# Binder mutations at a helix and strand surface of a DUF4829 protein

The surface covered by the binder lay on a DUF4829 domain-containing protein from Paenibacillus. It combined one face of a helix with a neighbouring loop and strands, and held both hydrophobic and charged side chains. The binder was a 66-residue minibinder that met it mainly through two helices.

Target sequence: MRKSRILLIWMLALFLTACSSSDDASLPDVQERERKDAINTEQMRKENELLKEQVRNNQKEKDEKDAKEQEEVESLRETLNITFKLMAAMQSNNYTYLESVSSPNIEISQQNNIIISKLEQGDYEVPFLQDVSLNNLEYRGFNPLDSDRVILHMAIIWSDGNSALDLYYIRSEEGNWLFDGLLTNG

Starting binder sequence: DRMLVEVLFGIAEEDDNADAKKQALFMLRAVIRDGDLTPEDRARYRAKLRRYLREHPDEEAPTDFD

Co-folded model of the target and the binder:
């Protein structure tokens, strides 16, 4: 049913059928007209107040949606940027960078070139991804768990298949995103 | 995927890290080519990428990855 069209105009048509009986004006008929006019004025004032409230509520809802979308865009930009730098750091054995962006849940093994992610379900070890070319990395999705935690879903594209690559990030108290976990299905 | 494309352009335009810019440009090419975009958005983003690469010749990805 289409109900967003011009149905709001029908209310005035109903009044046309109700007020047709008084061509012979008298003081009682004038008083009834003035009372109906006062009721209509109050009704229009109440409708105007409701419309003003609806406009304010719609603007507040839009402002809240815009702010959440902007925060999501900003968190994606920052975590994806770190992801690109992480990939380069693993290829170049840049331990200083890896440690500088890692949360306390990450342990970097310099002896074995391994990233150790300390997750709730247990520790997960991933060797440095050093055989991945830049054109093998594909974005698969972004999952904001809450305002301080996101998962970046990536894939490594091989000639004979795909490997899932999930990167966990946590926002520090200072507001900086930190690398918080790396999982692969290999 | 308009949000991803916009994010990737933001990373490429950032002055911070050459490796991140290079990866962003590679991913940007792939998303504009293969991503879920309307034909209008794809054409617009392809033109923007071509303009960006013309204006930043030092940031072009090499044709060979040596």
């Amino acid at each position: 049913m289409r109900k967003s069209r011009i149905l709001l105009i029908w209310m005035l048509a109903l009044f046309l059928t109700a007020c047709s009986s008084s061509d012979d004006a008298s003081l009682p008929d004038v008083q009834e007209r003035e009372r109906k006019d006062a009721i209509n004025t109050e009704q229009m004032r109440k409708e105007n107040e409701l419309l003003k409230e609806q406009v304010r509520n719609n603007q507040k809802e839009k402002d809240e949606k815009d702010a959440k979308e902007q925060e999501e865009v900003e968190s994606l930009r920052e975590t994806l940027n770190i992801t690109f730098k992480l990939m380069a750091a693993m290829q170049s054995n840049n331990y200083t960078y890896l440690e500088s962006v890692s949360s306390p849940n990450i342990e970097i093994s310099q002896q074995n070139n391994i990233i150790i992610s300390k997750l709730e379900q247990g520790d997960y070890e991933v060797p440095f991804l050093q055989d991945v070319s830049l054109n093998n990395l594909e974005y698969r999705g972004f999952n904001p768990l809450d305002s301080d935690r996101v998962i970046l879903h990536m894939a490594i594209i091989w000639s004979d298949g795909n490997s899932a690559l999930d990167l966990y990030y946590i926002r520090s108290e200072e507001g900086n995103w930190l690398f918080d976990g790396l999982l692969t299905n290999g | 995927d308009r949000m991803l494309v916009e994010v990737l352009f933001g990373i490429a335009e950032e002055d911070d890290n050459a490796d991140a810019k290079k990866q962003a440009l590679f991913m940007l090419r792939a998303v504009i080519r293969d991503g879920d975009l309307t034909p209008e958005d794809r054409a617009r983003y392809r033109a923007k990428l071509r303009r960006y690469l013309r204006e930043h010749p030092d940031e072009e990805a090499p044709t060979d990855f040596d």

The target's helical face ran from Glu72 to Ala88, its loop included Leu134 and Asn135, and its strands supplied residues such as Leu137 and Tyr139. Every residue below numbered 72 or higher belongs to the target, and all mutations were in the binder.

Each variant was made from the current lead, meaning the best design so far, and compared with it. All structures, gains, losses and neutral effects described here were estimated by computation, not measured.

## 1. p.Lys22Glu and p.Met27Ala

Together, p.Lys22Glu and p.Met27Ala were predicted to be severely damaging. In the starting binder's second helix, Lys22 had rested against target Leu134, and Met27 against Phe84 and Leu137. The variant could not be placed reliably on the target, and this pairing could not separate the charge reversal from the loss of hydrophobic bulk.

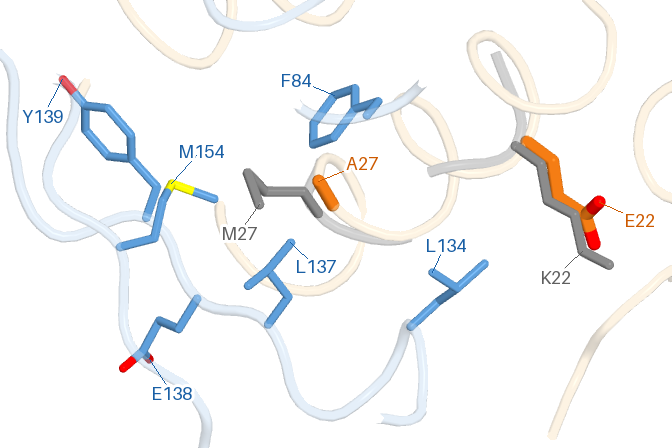
The p.Lys22Glu and p.Met27Ala sites, with old side chains in gray, new ones in orange and target residues, including Phe84, Leu134 and Leu137, in blue. Dashes in these pictures mark polar contacts in a single prediction; the discussion ignores those that don't recur across predictions.

## 2. p.Met27Tyr

With p.Met27Tyr, the design was far less likely to bind, by the model. Tyrosine kept methionine's contacts with target Phe84 and Leu137, reached Glu138 and Tyr139, and hydrogen-bonded to the Leu137 backbone. These added contacts did not explain the loss, although a rigid ring may have fitted less comfortably than flexible methionine.

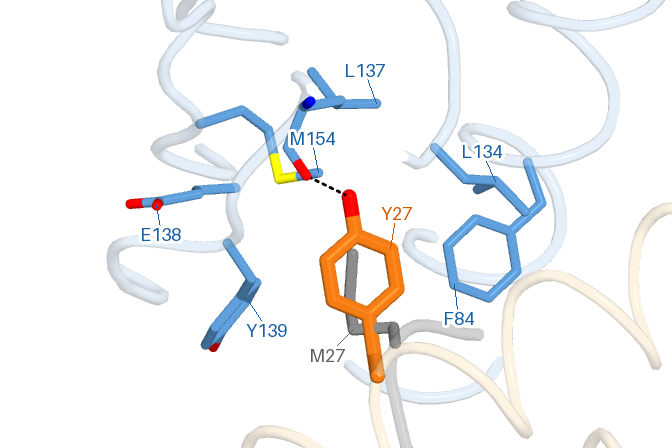
Binder p.Met27Tyr among target residues including Phe84, Leu137, Glu138 and Tyr139.

## 3. p.Met27Ala

On its own, p.Met27Ala was predicted to be highly damaging. No dependable binding arrangement emerged, plausibly because a methyl group could not fill methionine's space against target Phe84 and Leu137. This mutation was thus sufficient for a loss like that in variant 1, leaving the effect of Glu22 unknown.

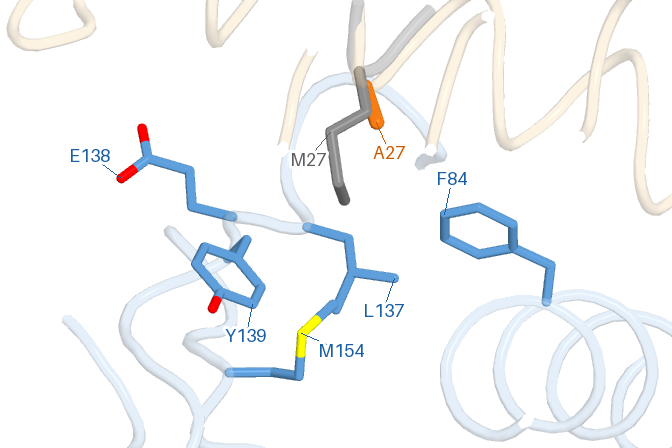
Binder p.Met27Ala with target Phe84, Leu137, Tyr139 and their neighbours.

## 4. p.Leu8Trp

In the first helix, p.Leu8Trp made binding much less likely, by the model. Leu8 had lain against target Phe84, whereas the tryptophan variant had no clear position on the target. The large indole ring probably needed more room than this site offered.

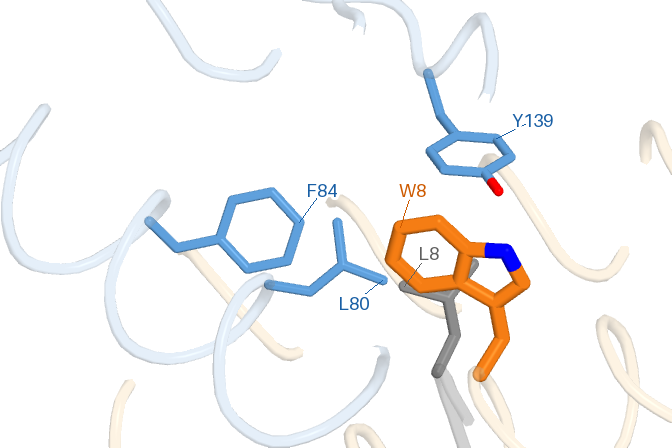
Binder p.Leu8Trp beside target Leu80, Phe84 and Tyr139.

## 5. p.Lys22Arg

The mutation p.Lys22Arg was predicted to be tolerated, with no real change, and was not kept. Arginine preserved the positive charge but lost lysine's contact with target Leu134 and found no lasting partner. That suggested the lysine contact had contributed little.

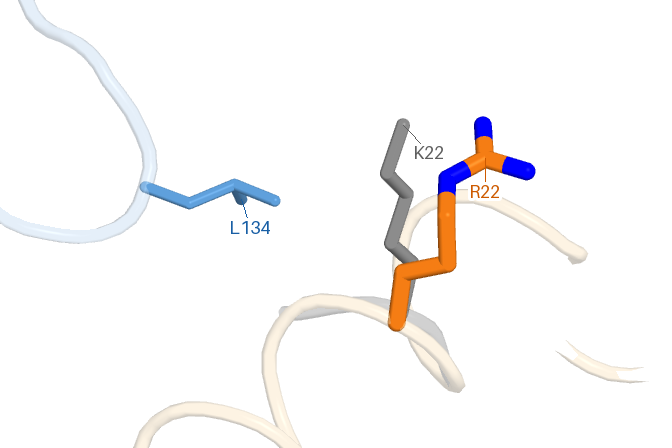
Binder p.Lys22Arg near target Leu134.

## 6. p.Leu4Phe and p.Asn17Glu

Combining p.Leu4Phe with p.Asn17Glu was predicted to be strongly damaging. In the first helix, Phe4 retained leucine's contact with target Tyr139 and added Leu80. In the binder's loop, Glu17 lay against Lys85, as asparagine had. The contacts gave no clear reason for the decline, and neither mutation was tried alone.

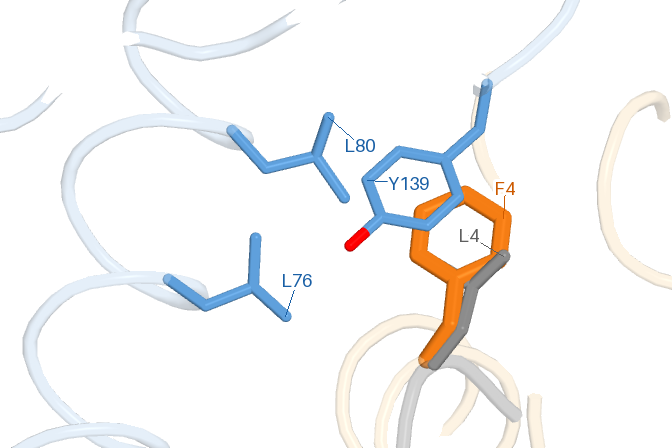
Binder p.Leu4Phe with target Leu76, Leu80 and Tyr139.

## 7. p.Leu8Phe

By the model, p.Leu8Phe left the design far less likely to bind, so the starting design remained the current lead. The ring touched target Leu80 as well as leucine's partner Phe84, but binder Met3 lost its contact with Leu76. Taken with the tryptophan result, this suggested that aromatic bulk at position 8 disturbed the seating of the first helix.

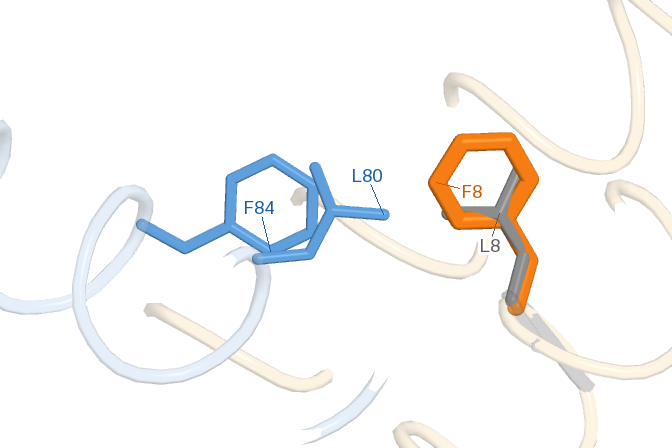
Binder p.Leu8Phe alongside target Leu80 and Phe84.

## 8. p.Gly10Ser

The first-helix mutation p.Gly10Ser was predicted to be advantageous, and this variant became the current lead. Glycine had made no consistent target contact, whereas serine formed a hydrogen bond with Arg77. Binder Leu8 also gained contact with Leu80. The new polar link may have helped, as may the replacement of glycine, whose flexibility tends to destabilize helices.

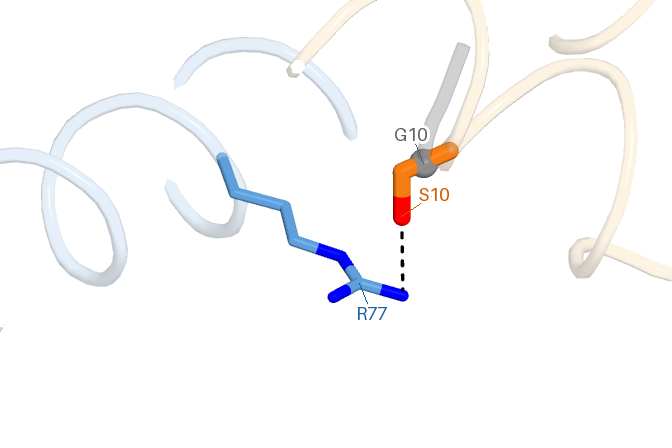
Binder p.Gly10Ser with target Arg77.

## 9. p.Ser10Asp

After p.Ser10Asp, binding was about as likely as before, by the model, and Ser10 stayed. Aspartate replaced serine's hydrogen bond with a salt bridge to target Arg77, but binder Glu14 lost its own bridge to that arginine. The two acids apparently competed for the same partner.

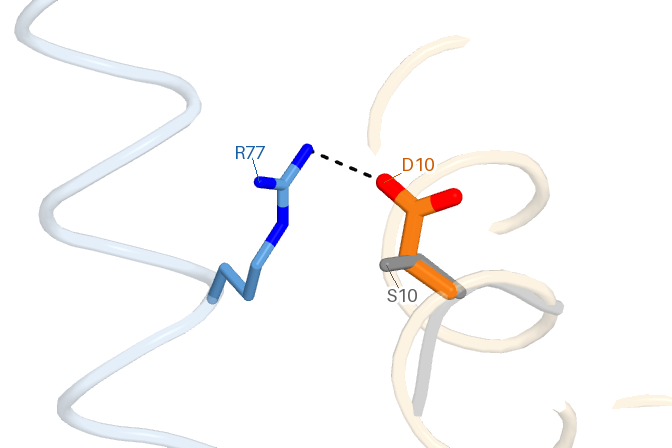
Binder p.Ser10Asp next to target Arg77.

## 10. p.Ile11Val and p.Phe26Asn

The pair p.Ile11Val and p.Phe26Asn was predicted to be very damaging. In the first helix, the shorter valine still met target Asn81 and Phe84 but no longer reached Leu80. In the second, Asn26 exchanged phenylalanine's packing against Asn135 for a hydrogen bond. Binder Ser10 also lost its bond to Arg77. Poorer packing was a plausible cause, but the blame could not be divided between the mutations.

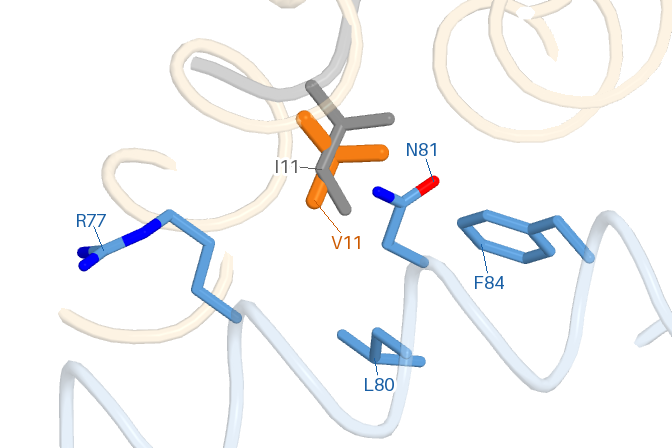
Binder p.Ile11Val among target Arg77, Leu80, Asn81 and Phe84.

## 11. p.Asp19Ile

Early in the second helix, p.Asp19Ile made the design less likely to bind, by the model. Both side chains touched target Ala88, but binder Gln23 lost its hydrogen bond to the Phe84 backbone, and binder Ala24 lost contact with Phe84. The branched, nonpolar isoleucine may have shifted how this helix lay.

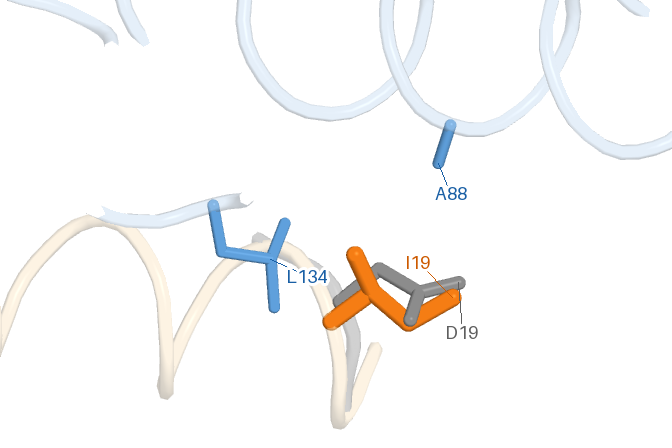
Binder p.Asp19Ile with target Ala88 and Leu134.

## 12. p.Ser10Gly and p.Phe26His

A variant carrying p.Ser10Gly and p.Phe26His was predicted to be damaging. Restoring glycine removed the hydrogen bond to target Arg77, while His26 kept phenylalanine's contact with Asn135 and added a bond to its backbone. Given variant 8, losing serine could have accounted for the decline, so histidine's own effect remained uncertain.

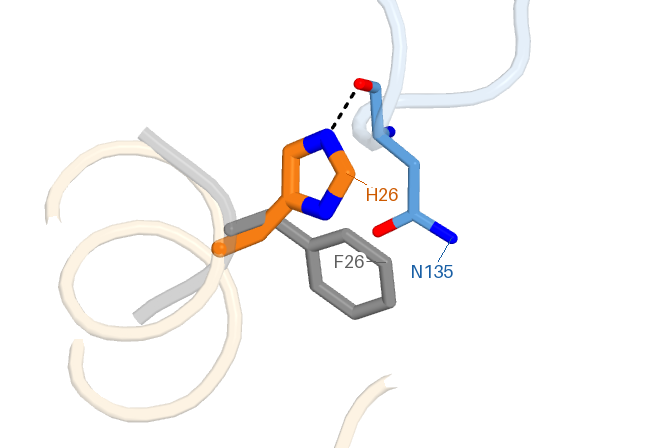
Binder p.Phe26His beside target Asn135.

## 13. p.Met3Arg

With p.Met3Arg, the design was more likely to bind, by the model, and Arg3 joined Ser10 in the current lead. Near the start of the first helix, methionine had touched target Val73 and Leu76. Arginine gave up Leu76, kept Val73 and formed a salt bridge with Glu72. Its hydrocarbon stem and charged tip seemed well suited to a spot where nonpolar and acidic residues adjoined.

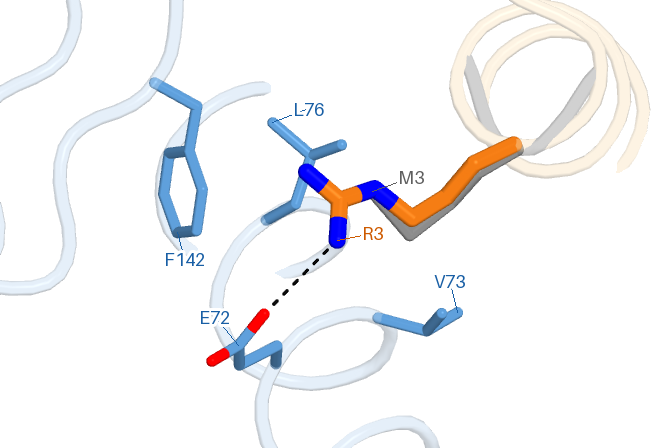
Binder p.Met3Arg with target Glu72, Val73, Leu76 and Phe142.

## 14. p.Ala30Asp

The second-helix mutation p.Ala30Asp was predicted to be tolerated, and the current lead was unchanged. Neither alanine nor aspartate held a persistent contact with the target, which fitted the neutral result.

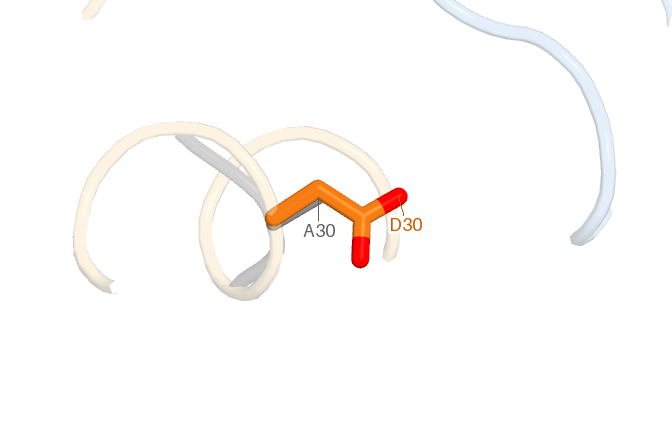
Binder p.Ala30Asp, with no target residue near enough to be drawn.

## 15. p.Ala20Trp

Introducing p.Ala20Trp made binding far less likely, by the model. The small Ala20 of the second helix had sat against target Lys85, and with tryptophan there was no trustworthy picture of the complex. A large ring probably obstructed the close approach that alanine allowed.

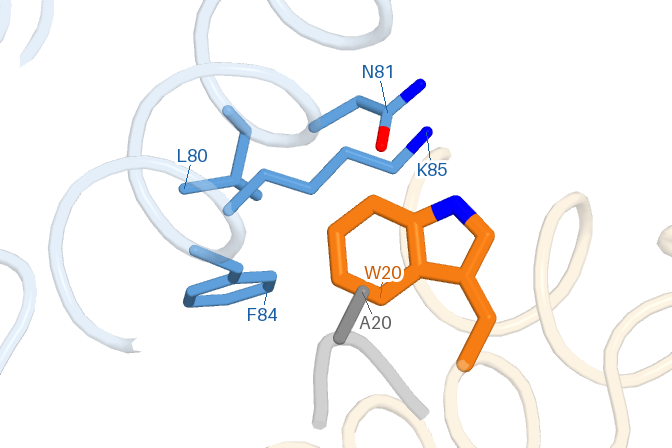
Binder p.Ala20Trp near target Leu80, Asn81, Phe84 and Lys85.

## 16. p.Lys22Ala and p.Ala30Asp

Jointly, p.Lys22Ala and p.Ala30Asp were predicted to be advantageous, and both entered the current lead. Lys22 had only grazed target Asn135 in the preceding lead, whereas Ala22 settled against Leu134. Position 30, previously out of contact, now brushed Asn135 and Leu137. Binder Gln23 moved its hydrogen bond from the backbone of Phe84 to that of Leu134 and gained contact with Leu137, while binder Phe26 reached Leu134.

Shortening residue 22 may have let the helix nestle against the target loop. Asp30 alone had been neutral, but Ala22 was never tried alone, so the gain may have required both.

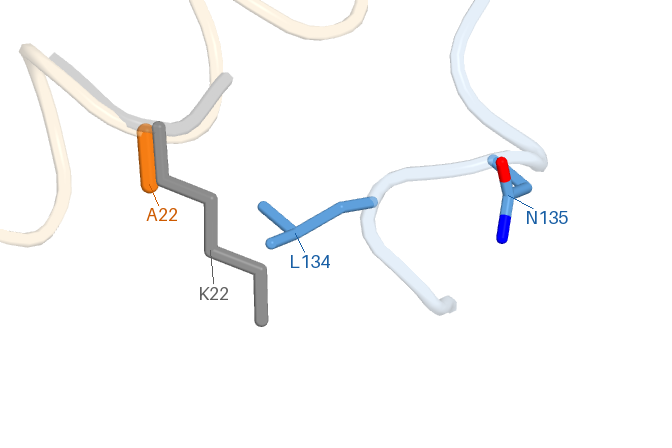
Binder p.Lys22Ala with target Leu134 and Asn135.

## 17. p.Glu60Lys

The charge reversal p.Glu60Lys left the design about equally likely to bind, by the model, and was not carried forward. Either side chain at this binder loop position leaned on target Leu134, a nonpolar partner that presumably had little preference between the charges.

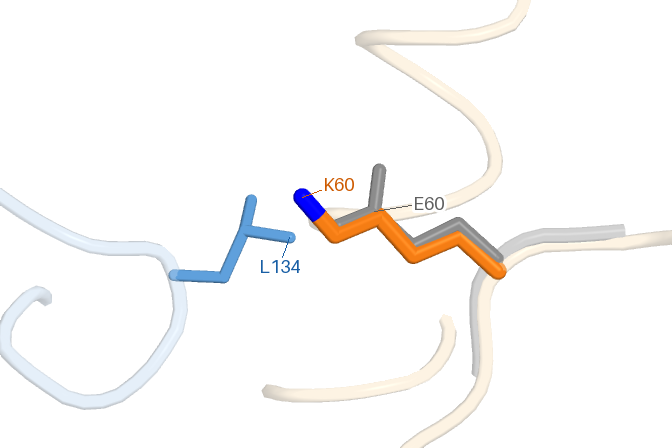
Binder p.Glu60Lys beside target Leu134.

## 18. p.Val7Tyr

The mutation p.Val7Tyr was predicted to be severely damaging. Compact Val7, in the first helix, had fitted against target Leu76 and Arg77, but the tyrosine variant yielded no convincing bound structure. Crowding between the binder and target helices was a likely explanation.

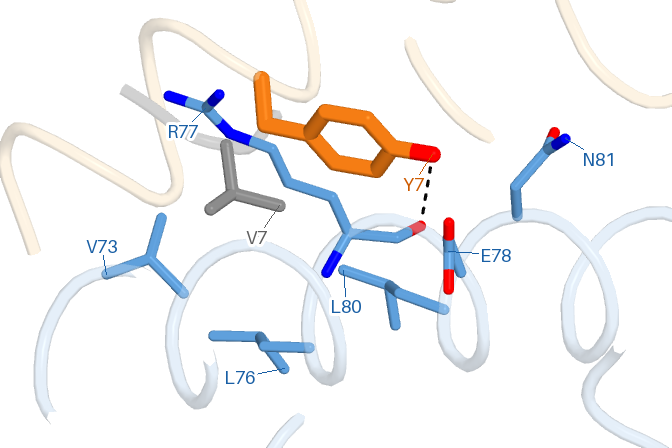
Binder p.Val7Tyr among target residues including Leu76, Arg77 and Leu80.

## The final design and what the target wants

The best design was variant 16, carrying p.Met3Arg, p.Gly10Ser, p.Lys22Ala and p.Ala30Asp. By the model, it was far more likely to bind than the starting design, and its interface was predicted with confidence.

Final binder sequence: DRRLVEVLFSIAEEDDNADAKAQALFMLRDVIRDGDLTPEDRARYRAKLRRYLREHPDEEAPTDFD

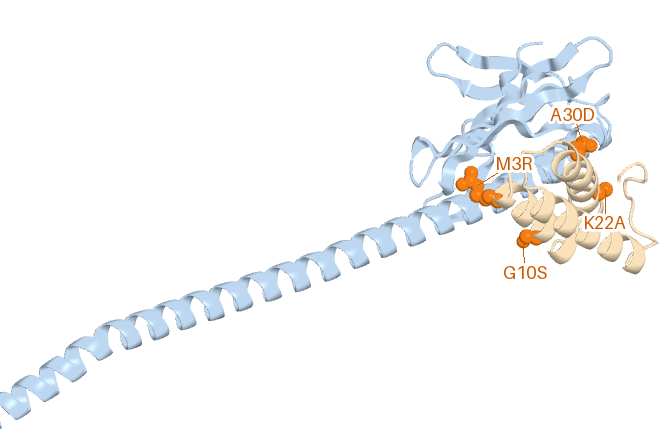
The whole final complex, with the target in pale blue, the binder in pale orange and side chains that differ from the start as orange spheres.

The predictions favored a closely fitted hydrophobic centre, with binder Val7, Leu8, Ile11 and Met27 covering target Leu76, Leu80, Phe84 and Leu137, Leu4 against Tyr139, and a small Ala20 against Lys85. Position 27 did best with flexible methionine, which neither alanine nor tyrosine could replace.

Around that centre, they favored complementary polar groups: binder Arg3 for target Glu72, and binder Ser10 alongside Glu14 for Arg77. Near the target loop, the preferred arrangement paired a small Ala22 with Asp30, while binder Gln23 bonded to the Leu134 backbone. Position 60 accepted either charge.

The predictions argued against aromatic side chains at binder positions 7, 8, 20 and 27, and against isoleucine in place of Asp19. Mutations at 4, 11, 17 and 26 were disfavored only as members of pairs, so their individual effects remained open. Extra contacts alone were a poor guide, since several variants touched more target residues at the mutated site yet were predicted to be much less likely to bind.